Substitutions in a minibinder against an ASCH domain-containing protein

The target is an ASCH domain-containing protein from Methylobacteriaceae.

Target sequence: MAGKDLYGVQAFILDRLGKLIQGRFWTCKNADEARKLAEGRVNGGYATGAAAFYRTGAGEFDEGEAVTIATYGQVPAGIVDALPF

Starting minibinder, 93 residues: SEEDMKLLIEIGERLDVEDYYKKHGPQSEKEMVELIKKTAKKYGITVTKVEPMPKRPNYVAIYVQAGNNELLLIFDKKTGRVLAVMALDKLFQ

A model of the two together, with the target as the first chain:
Amino acid sequence: MAGKDLYGVQAFILDRLGKLIQGRFWTCKNADEARKLAEGRVNGGYATGAAAFYRTGAGEFDEGEAVTIATYGQVPAGIVDALPF
Amino acid sequence: SEEDMKLLIEIGERLDVEDYYKKHGPQSEKEMVELIKKTAKKYGITVTKVEPMPKRPNYVAIYVQAGNNELLLIFDKKTGRVLAVMALDKLFQ
Repeated sequence: MAGKDLYGVQAFILDRLGKLIQGRFWTCKNADEARKLAEGRVNGGYATGAAAFYRTGAGEFDEGEAVTIATYGQVPAGIVDALPF
Repeated sequence: SEEDMKLLIEIGERLDVEDYYKKHGPQSEKEMVELIKKTAKKYGITVTKVEPMPKRPNYVAIYVQAGNNELLLIFDKKTGRVLAVMALDKLFQ
């Protein structure tokens, strides 16, 4: 089965030590929805940072290549490694 | 659409059982899955499949049906927290 493409948002939050850690991830319909959701989580105060992603060619969890569409607030270096799959 | 994303956000919030974990301590995977099934039933959501994640042994994939929407949620087994909410119609064509 060929890989699947998806759009998504990864939120980032601070732990009690002030370290930036993964928040919740959501799939999105398209790039516009991903940008709006990512921005909204940060501007609404729900997350310290968020990244909108497009992932191509994934056949299984964690197998595709992620392309960053936009970031808002604080995101970690190497944000591809922060995806839950 | 905005209503579709609102649903994904709401389902993640409704099925997250981390508060239960904080009150009652850690749960076994079986106990967590039964809690999620009970919680889902209150909202008219059906758990359709529970699947391990070999590359992420601390996580579990739980598939749900909410109305016409098929979703995949990824849970942290140690905390009961929802890590991801994914619409399957966007992932599998």

All structures and binding effects described here are computed predictions, and none has been measured.

The first variant is p.Ile9Tyr + p.Val85Ala. Binder Ile9, in helix 1, and Val85, in strand 4, both rest against target Trp26, and the Val85 backbone hydrogen-bonds to target Phe25 and Thr27. When the pair is applied, contact with the target should weaken sharply. The variant cannot be placed reliably on the target. Tyrosine may crowd the tryptophan while alanine leaves a gap, but their effects cannot be separated.

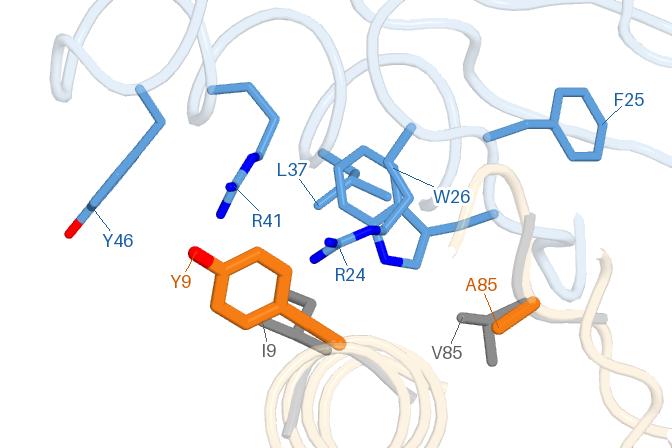
Substitutions p.Ile9Tyr + p.Val85Ala are overlaid on the parent pose near target Phe25, Trp26 and Leu37, with old side chains gray, new ones orange and target residues blue. Dashes in these pictures mark polar contacts in a single prediction; a bond that most other predictions lack is treated as absent in the text.

In p.Tyr59Val, the residue replaced is a strand 2 tyrosine that only grazes target Pro84. This substitution lowers the binder's predicted affinity. Val59 makes no lasting target contact, although binder Leu83 now meets Pro84. So faint a lost contact explains little, and the ring may instead support the binder's own fold.

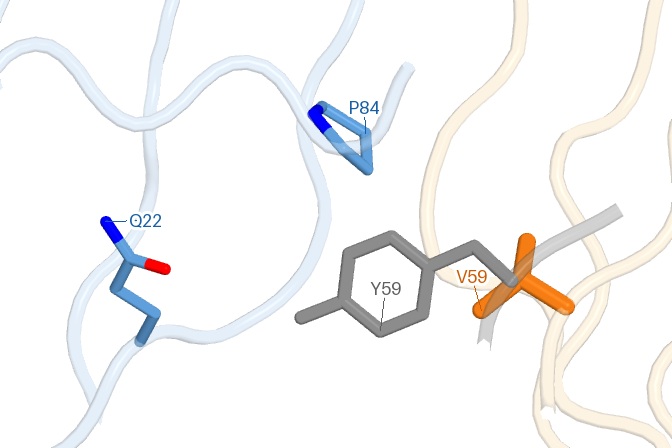
Substitution p.Tyr59Val is shown with target Gln22 and Pro84.

Variant p.Lys55Tyr changes a binder loop lysine that forms a salt bridge with target Glu63. The short version of the prediction: likely much worse binding. No dependable bound arrangement emerges. Tyrosine cannot supply the positive charge, though one missing salt bridge may not account for so large a drop.

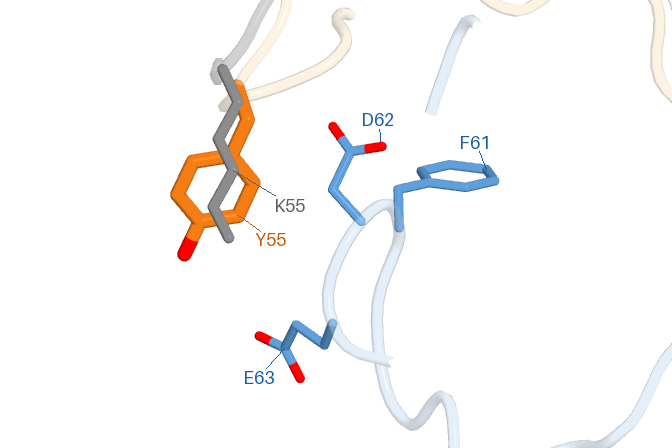
Substitution p.Lys55Tyr is overlaid on the parent pose beside target Phe61, Asp62 and Glu63.

Next is p.Glu13Leu + p.Arg56Lys. Binder Glu13, in helix 1, brushes target Arg24, and binder loop residue Arg56 hydrogen-bonds to the backbone of target Pro84. With both applied, binding is expected to weaken greatly. The binder's position becomes uncertain. Removing an acid near Arg24 is a plausible cause, but the lysine could also contribute.

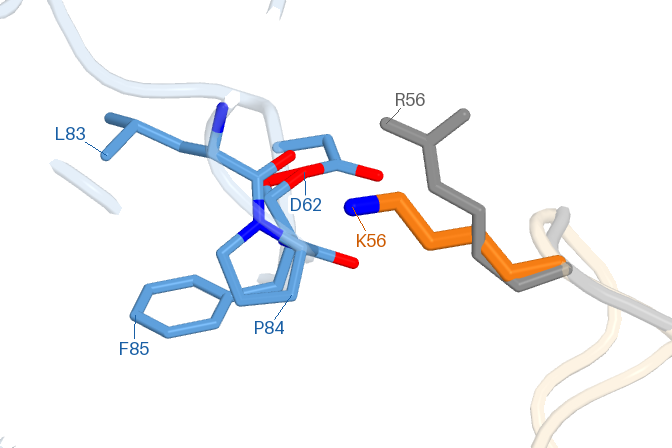
Substitution p.Arg56Lys is overlaid on the parent pose near target Asp62, Pro84 and Phe85.

Variant p.Leu8Gln + p.Met53Asp alters two peripheral binder residues. Leu8, in helix 1, lightly touches target Trp26 and Thr27, while loop residue Met53 skims target Phe61, Pro84 and Phe85. Together the substitutions raise predicted affinity, and this variant becomes the parent sequence.

Gln8 stays just within reach of Thr27, and Asp53 has no regular partner. Binder Ala84 gains contact with target Phe85, while binder Ser1 loses its hydrogen bond to target Glu33 and binder Met5 leaves target Cys28. Polar side chains may suit these edge positions, but the contacts do not clearly explain the gain.

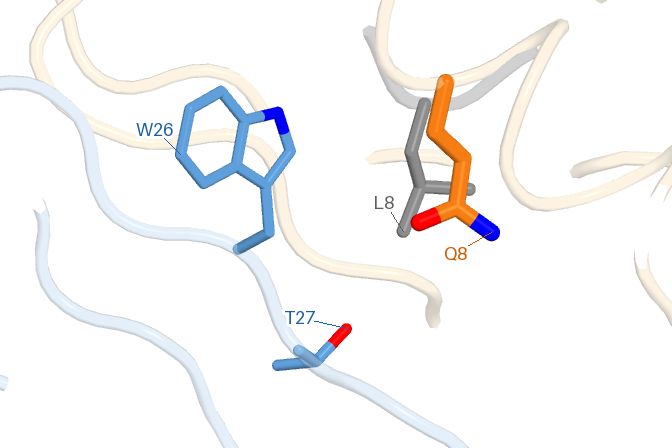
Substitution p.Leu8Gln is shown with target Trp26 and Thr27.

In p.Arg56Asn + p.Val82Leu, two binder loop residues change. Arg56 bonds to the target Pro84 backbone and leans on target Phe85, while Val82 lies against target Arg24 and hydrogen-bonds to it through its own backbone. In short, the prediction is worse binding. The binder shifts, Asn56 has no steady partner, Leu82 meets target Lys19, and binder Met5 and Ile9 both leave target Trp26. The longer leucine may fit poorly beside Arg24, though it is not tested alone.

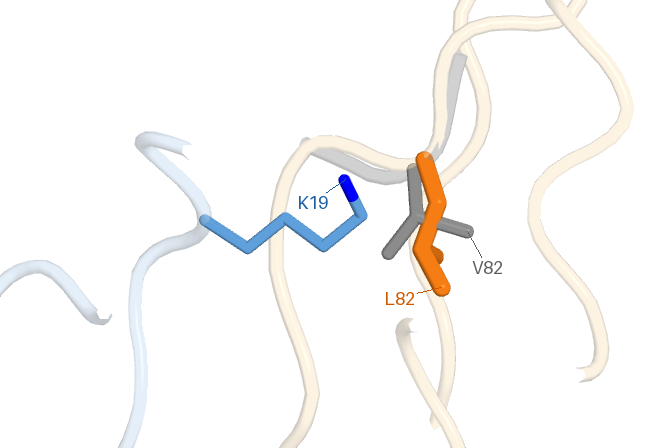
Substitution p.Val82Leu is shown near target Lys19, with the parent binder overlaid on the variant's pose.

Variant p.Gln8Tyr + p.Val82Glu replaces the glutamine that grazes target Thr27 and the valine that sits against target Arg24. When these are applied, modelled contact with the target weakens severely. No trustworthy complex results. Glutamate might seem a natural partner for arginine, but this spot may need a compact, uncharged side chain. The tyrosine's share is unknown.

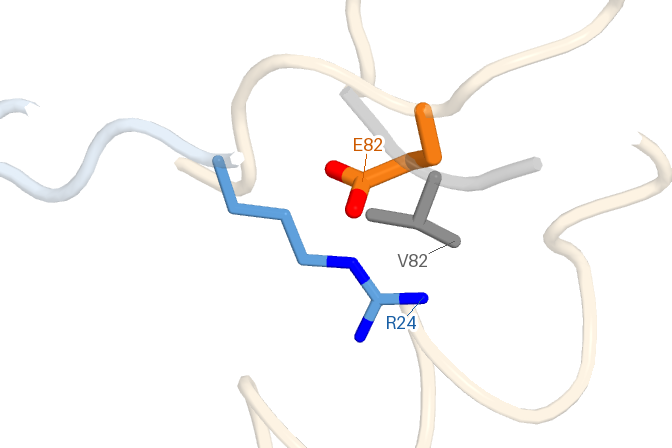
Substitution p.Val82Glu is shown with target Arg24.

With p.Ile9Lys + p.Asp89Gly, the binder gives up an isoleucine that contacts target Trp26 and a loop aspartate with no consistent target contact. The effect is a large fall in predicted affinity, with no well-defined placement. Lysine probably brings a charge into a hydrophobic patch, and glycine could also loosen the loop after strand 4.

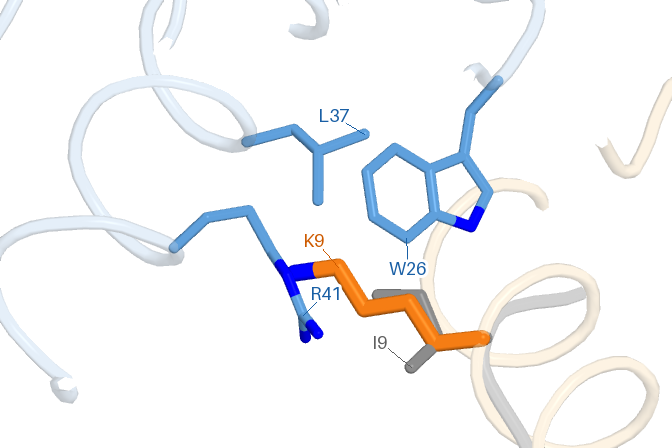
Substitution p.Ile9Lys is overlaid on the parent pose near target Trp26, Leu37 and Arg41.

Variant p.Gln8His changes only the helix 1 residue at the fringe of target Thr27. The computed verdict: likely better binding. His8 is carried forward in the parent sequence. It lightly touches target Trp26, and elsewhere binder Lys55 regains its salt bridge with target Glu63. A small polar ring may suit the edge of the tryptophan, although such a slight contact is a thin explanation.

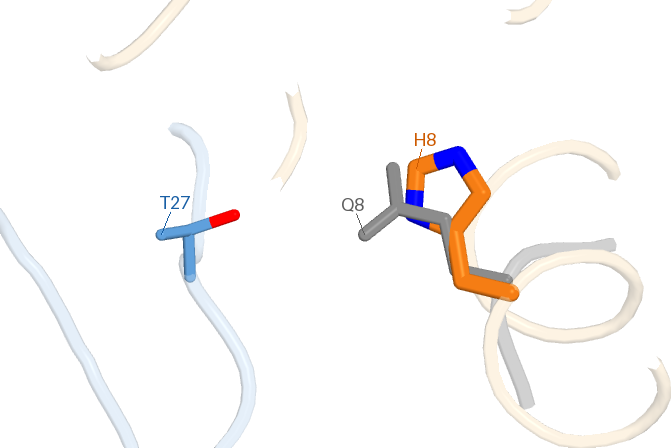
Substitution p.Gln8His is shown with target Thr27.

Next, p.Val82Glu is made alone, again replacing the valine whose side chain and backbone engage target Arg24. With this substitution, binding is expected to weaken drastically. The binder again has no reliable position, so the glutamate is enough to do the damage. The likely costs are partial burial of a charge and repulsion from binder Asp16, which already pairs with Arg24.

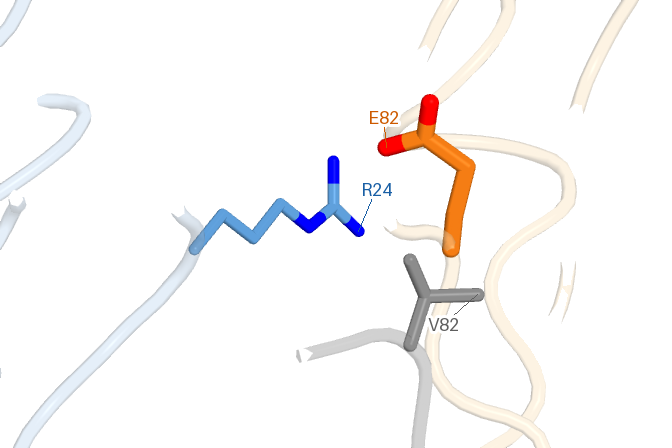
The single substitution p.Val82Glu is shown beside target Arg24.

In p.Met5Gln + p.Lys90Leu, the old helix 1 methionine nestles among target Trp26, Glu33 and Leu37, and the old loop lysine lies along target Thr27, Cys28 and Lys29. This pair cuts predicted affinity steeply and leaves the bound arrangement unresolved. A polar amide is probably a poor substitute for methionine against the target's helix, though this variant alone cannot assign the loss.

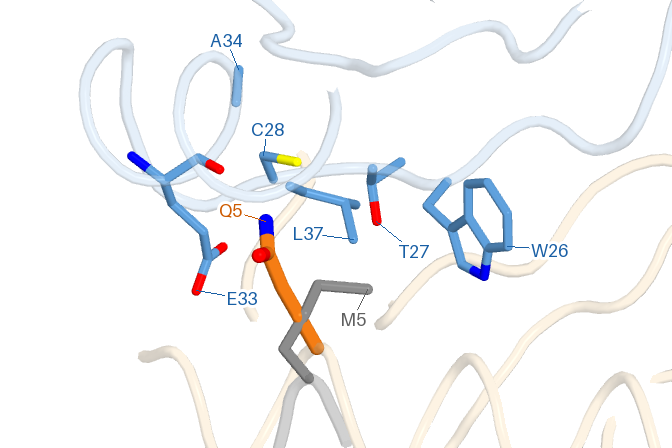
Substitution p.Met5Gln is overlaid on the parent pose near target Trp26, Cys28, Glu33 and Leu37.

Variant p.Ala87Gln + p.Leu91Asp affects two binder residues that hydrogen-bond through their backbones, Ala87 in strand 4 to target Thr27 and Leu91 in the following loop to target Lys4. The short version: binding is predicted to be worse. Gln87 keeps its bond, but Asp91 only skims Lys4, and binder Lys90 loses its contacts with target Thr27, Cys28 and Lys29. Either substitution may have pulled this loop away from the target.

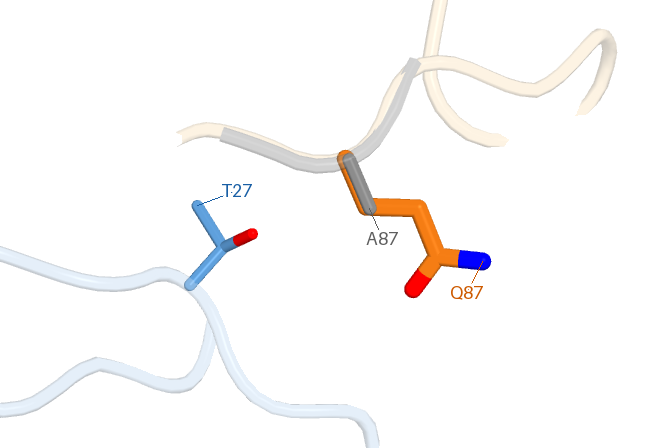
Substitution p.Ala87Gln is shown with target Thr27.

In p.Glu13Phe + p.Phe92Ile, both old residues make marginal contacts, binder Glu13 with target Arg24 and Arg41, and binder loop residue Phe92 with target Lys4. When both are applied, contact with the target should weaken markedly. No credible pose is found. A bulky, uncharged ring probably suits the two arginines less well than an acid does, although the isoleucine may also matter.

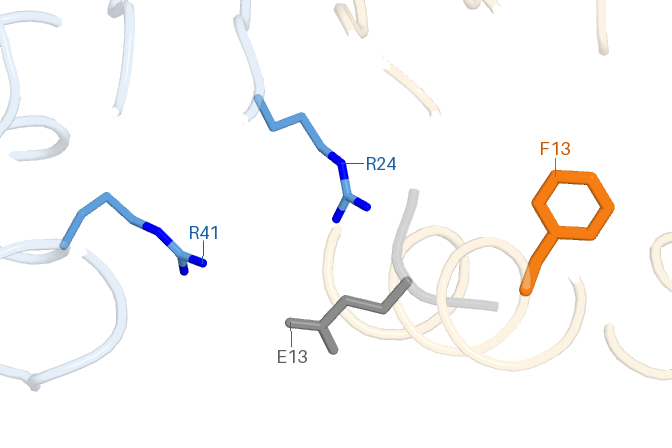
Substitution p.Glu13Phe is overlaid on the parent pose near target Arg24 and Arg41.

Variant p.Glu13Asp + p.Lys90Leu shortens that same acid near target Arg24 and Arg41 and replaces the lysine lying along target Thr27, Cys28 and Lys29. It raises the binder's predicted affinity, and both substitutions enter the parent sequence.

Asp13 forms a salt bridge with Arg24, and Leu90 covers the same target residues as the lysine did. Binder Met5 regains target Cys28, while it and binder Val85 lose contact with target Trp26. The shorter acid may position its charge better, but neither substitution can take sole credit. Since leucine is tolerated here, p.Met5Gln is the likelier cause of the drop with p.Met5Gln + p.Lys90Leu.

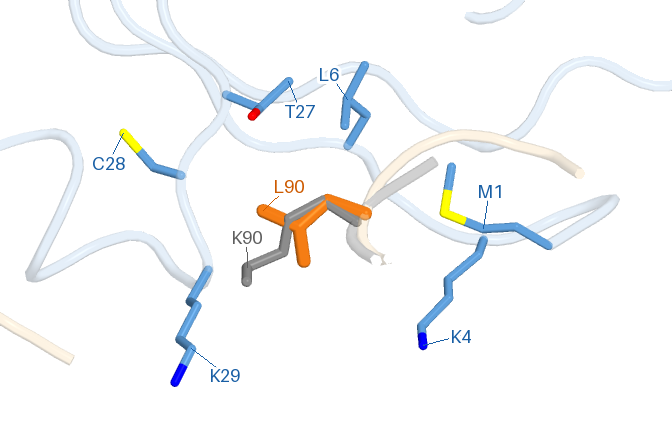
Substitution p.Lys90Leu is shown with target Thr27, Cys28 and Lys29, along with Met1, Lys4 and Leu6.

Both parts of p.Met5Trp + p.Gly12Glu fall in binder helix 1, where Met5 fits against target Cys28, Glu33 and Leu37, and Gly12 just reaches target Arg24. In brief, far worse binding is predicted. The binder cannot be positioned with any certainty. Both substitutions add bulk, so the helix may no longer have room to lie against the target.

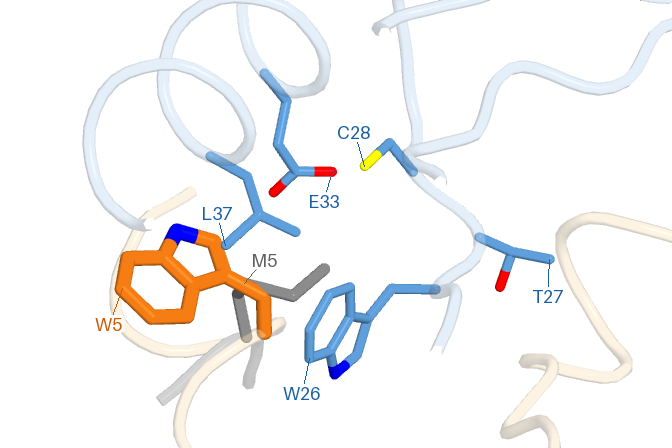
Substitution p.Met5Trp is shown with target Trp26, Cys28, Glu33 and Leu37.

Variant p.Val85Trp + p.Leu91Met replaces the strand 4 valine whose backbone pairs with target Phe25 and Thr27, and the loop leucine that now rests on target Leu6. Once these are applied, the modelled interaction weakens greatly, with no convincing bound structure. Valine favors strands and takes little space, so the much larger tryptophan may push the paired strands apart. Methionine is the milder change but is not tested separately.

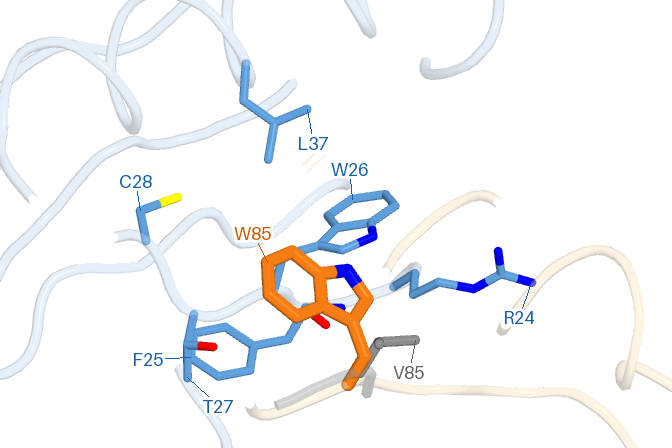
Substitution p.Val85Trp is overlaid on the parent pose near target Phe25, Trp26, Thr27 and Leu37.

In p.Arg56His + p.Val82Ala, the old arginine engages target Pro84 and Phe85, and the old valine engages target Arg24. This pair keeps predicted affinity about the same, and the parent sequence is retained. His56 makes no persistent contact. Ala82 keeps the backbone hydrogen bond to Arg24 without the side-chain packing, and the backbone of binder Gly12 gains a bond to that arginine. Arg56 therefore seems dispensable here, unless the new bond offsets its loss.

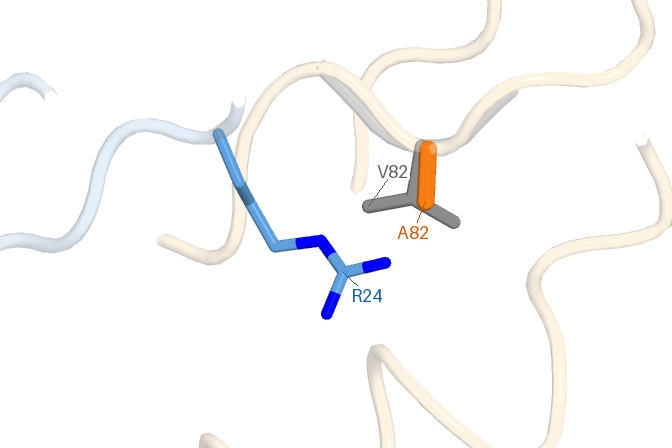
Substitution p.Val82Ala is shown with target Arg24.

The best design overall is p.Leu8His + p.Glu13Asp + p.Met53Asp + p.Lys90Leu relative to the start. It is predicted to bind far better than the starting minibinder, and its interface is modelled with confidence.

Final sequence: SEEDMKLHIEIGDRLDVEDYYKKHGPQSEKEMVELIKKTAKKYGITVTKVEPDPKRPNYVAIYVQAGNNELLLIFDKKTGRVLAVMALDLLFQ

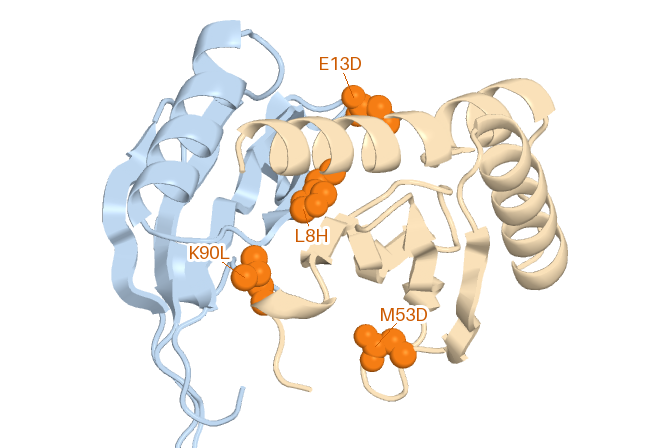
The whole final complex is shown with the target pale blue, the binder pale orange and the side chains that differ from the start as orange spheres.

The predictions favor a binder that pairs the backbone of strand 4 with target Phe25 and Thr27, using Leu83, Val85 and Ala87, and surrounds that pairing with hydrophobic contacts. Binder Ala84 and Met86 cover target Phe25, and binder Ile74 and Ala84 meet target Phe85. On helix 1, medium-sized nonpolar side chains are favored, with Met5 against target Cys28, Glu33 and Leu37, and Ile9 against target Trp26 and Leu37. Binder Leu90 extends the surface along target Thr27 to Lys29, and binder Leu91 reaches target Leu6.

Around target Arg24, the favored arrangement is aspartate at binder positions 13 and 16 and a small nonpolar residue, valine or perhaps alanine, at 82. At the binder's edges, His8 is preferred over glutamine and Asp53 is accepted. Lys55 and Tyr59 are worth keeping, although neither is a main contact in the final complex.

The clearest substitutions to avoid are p.Val82Glu, p.Lys55Tyr and p.Tyr59Val, each of which lowers predicted affinity alone. On the less certain evidence of paired substitutions, the predictions also disfavor polar or bulky aromatic residues at binder positions 5 and 9, hydrophobic residues at 13, leucine at 82, a much smaller or larger side chain at 85, and an acid at 91.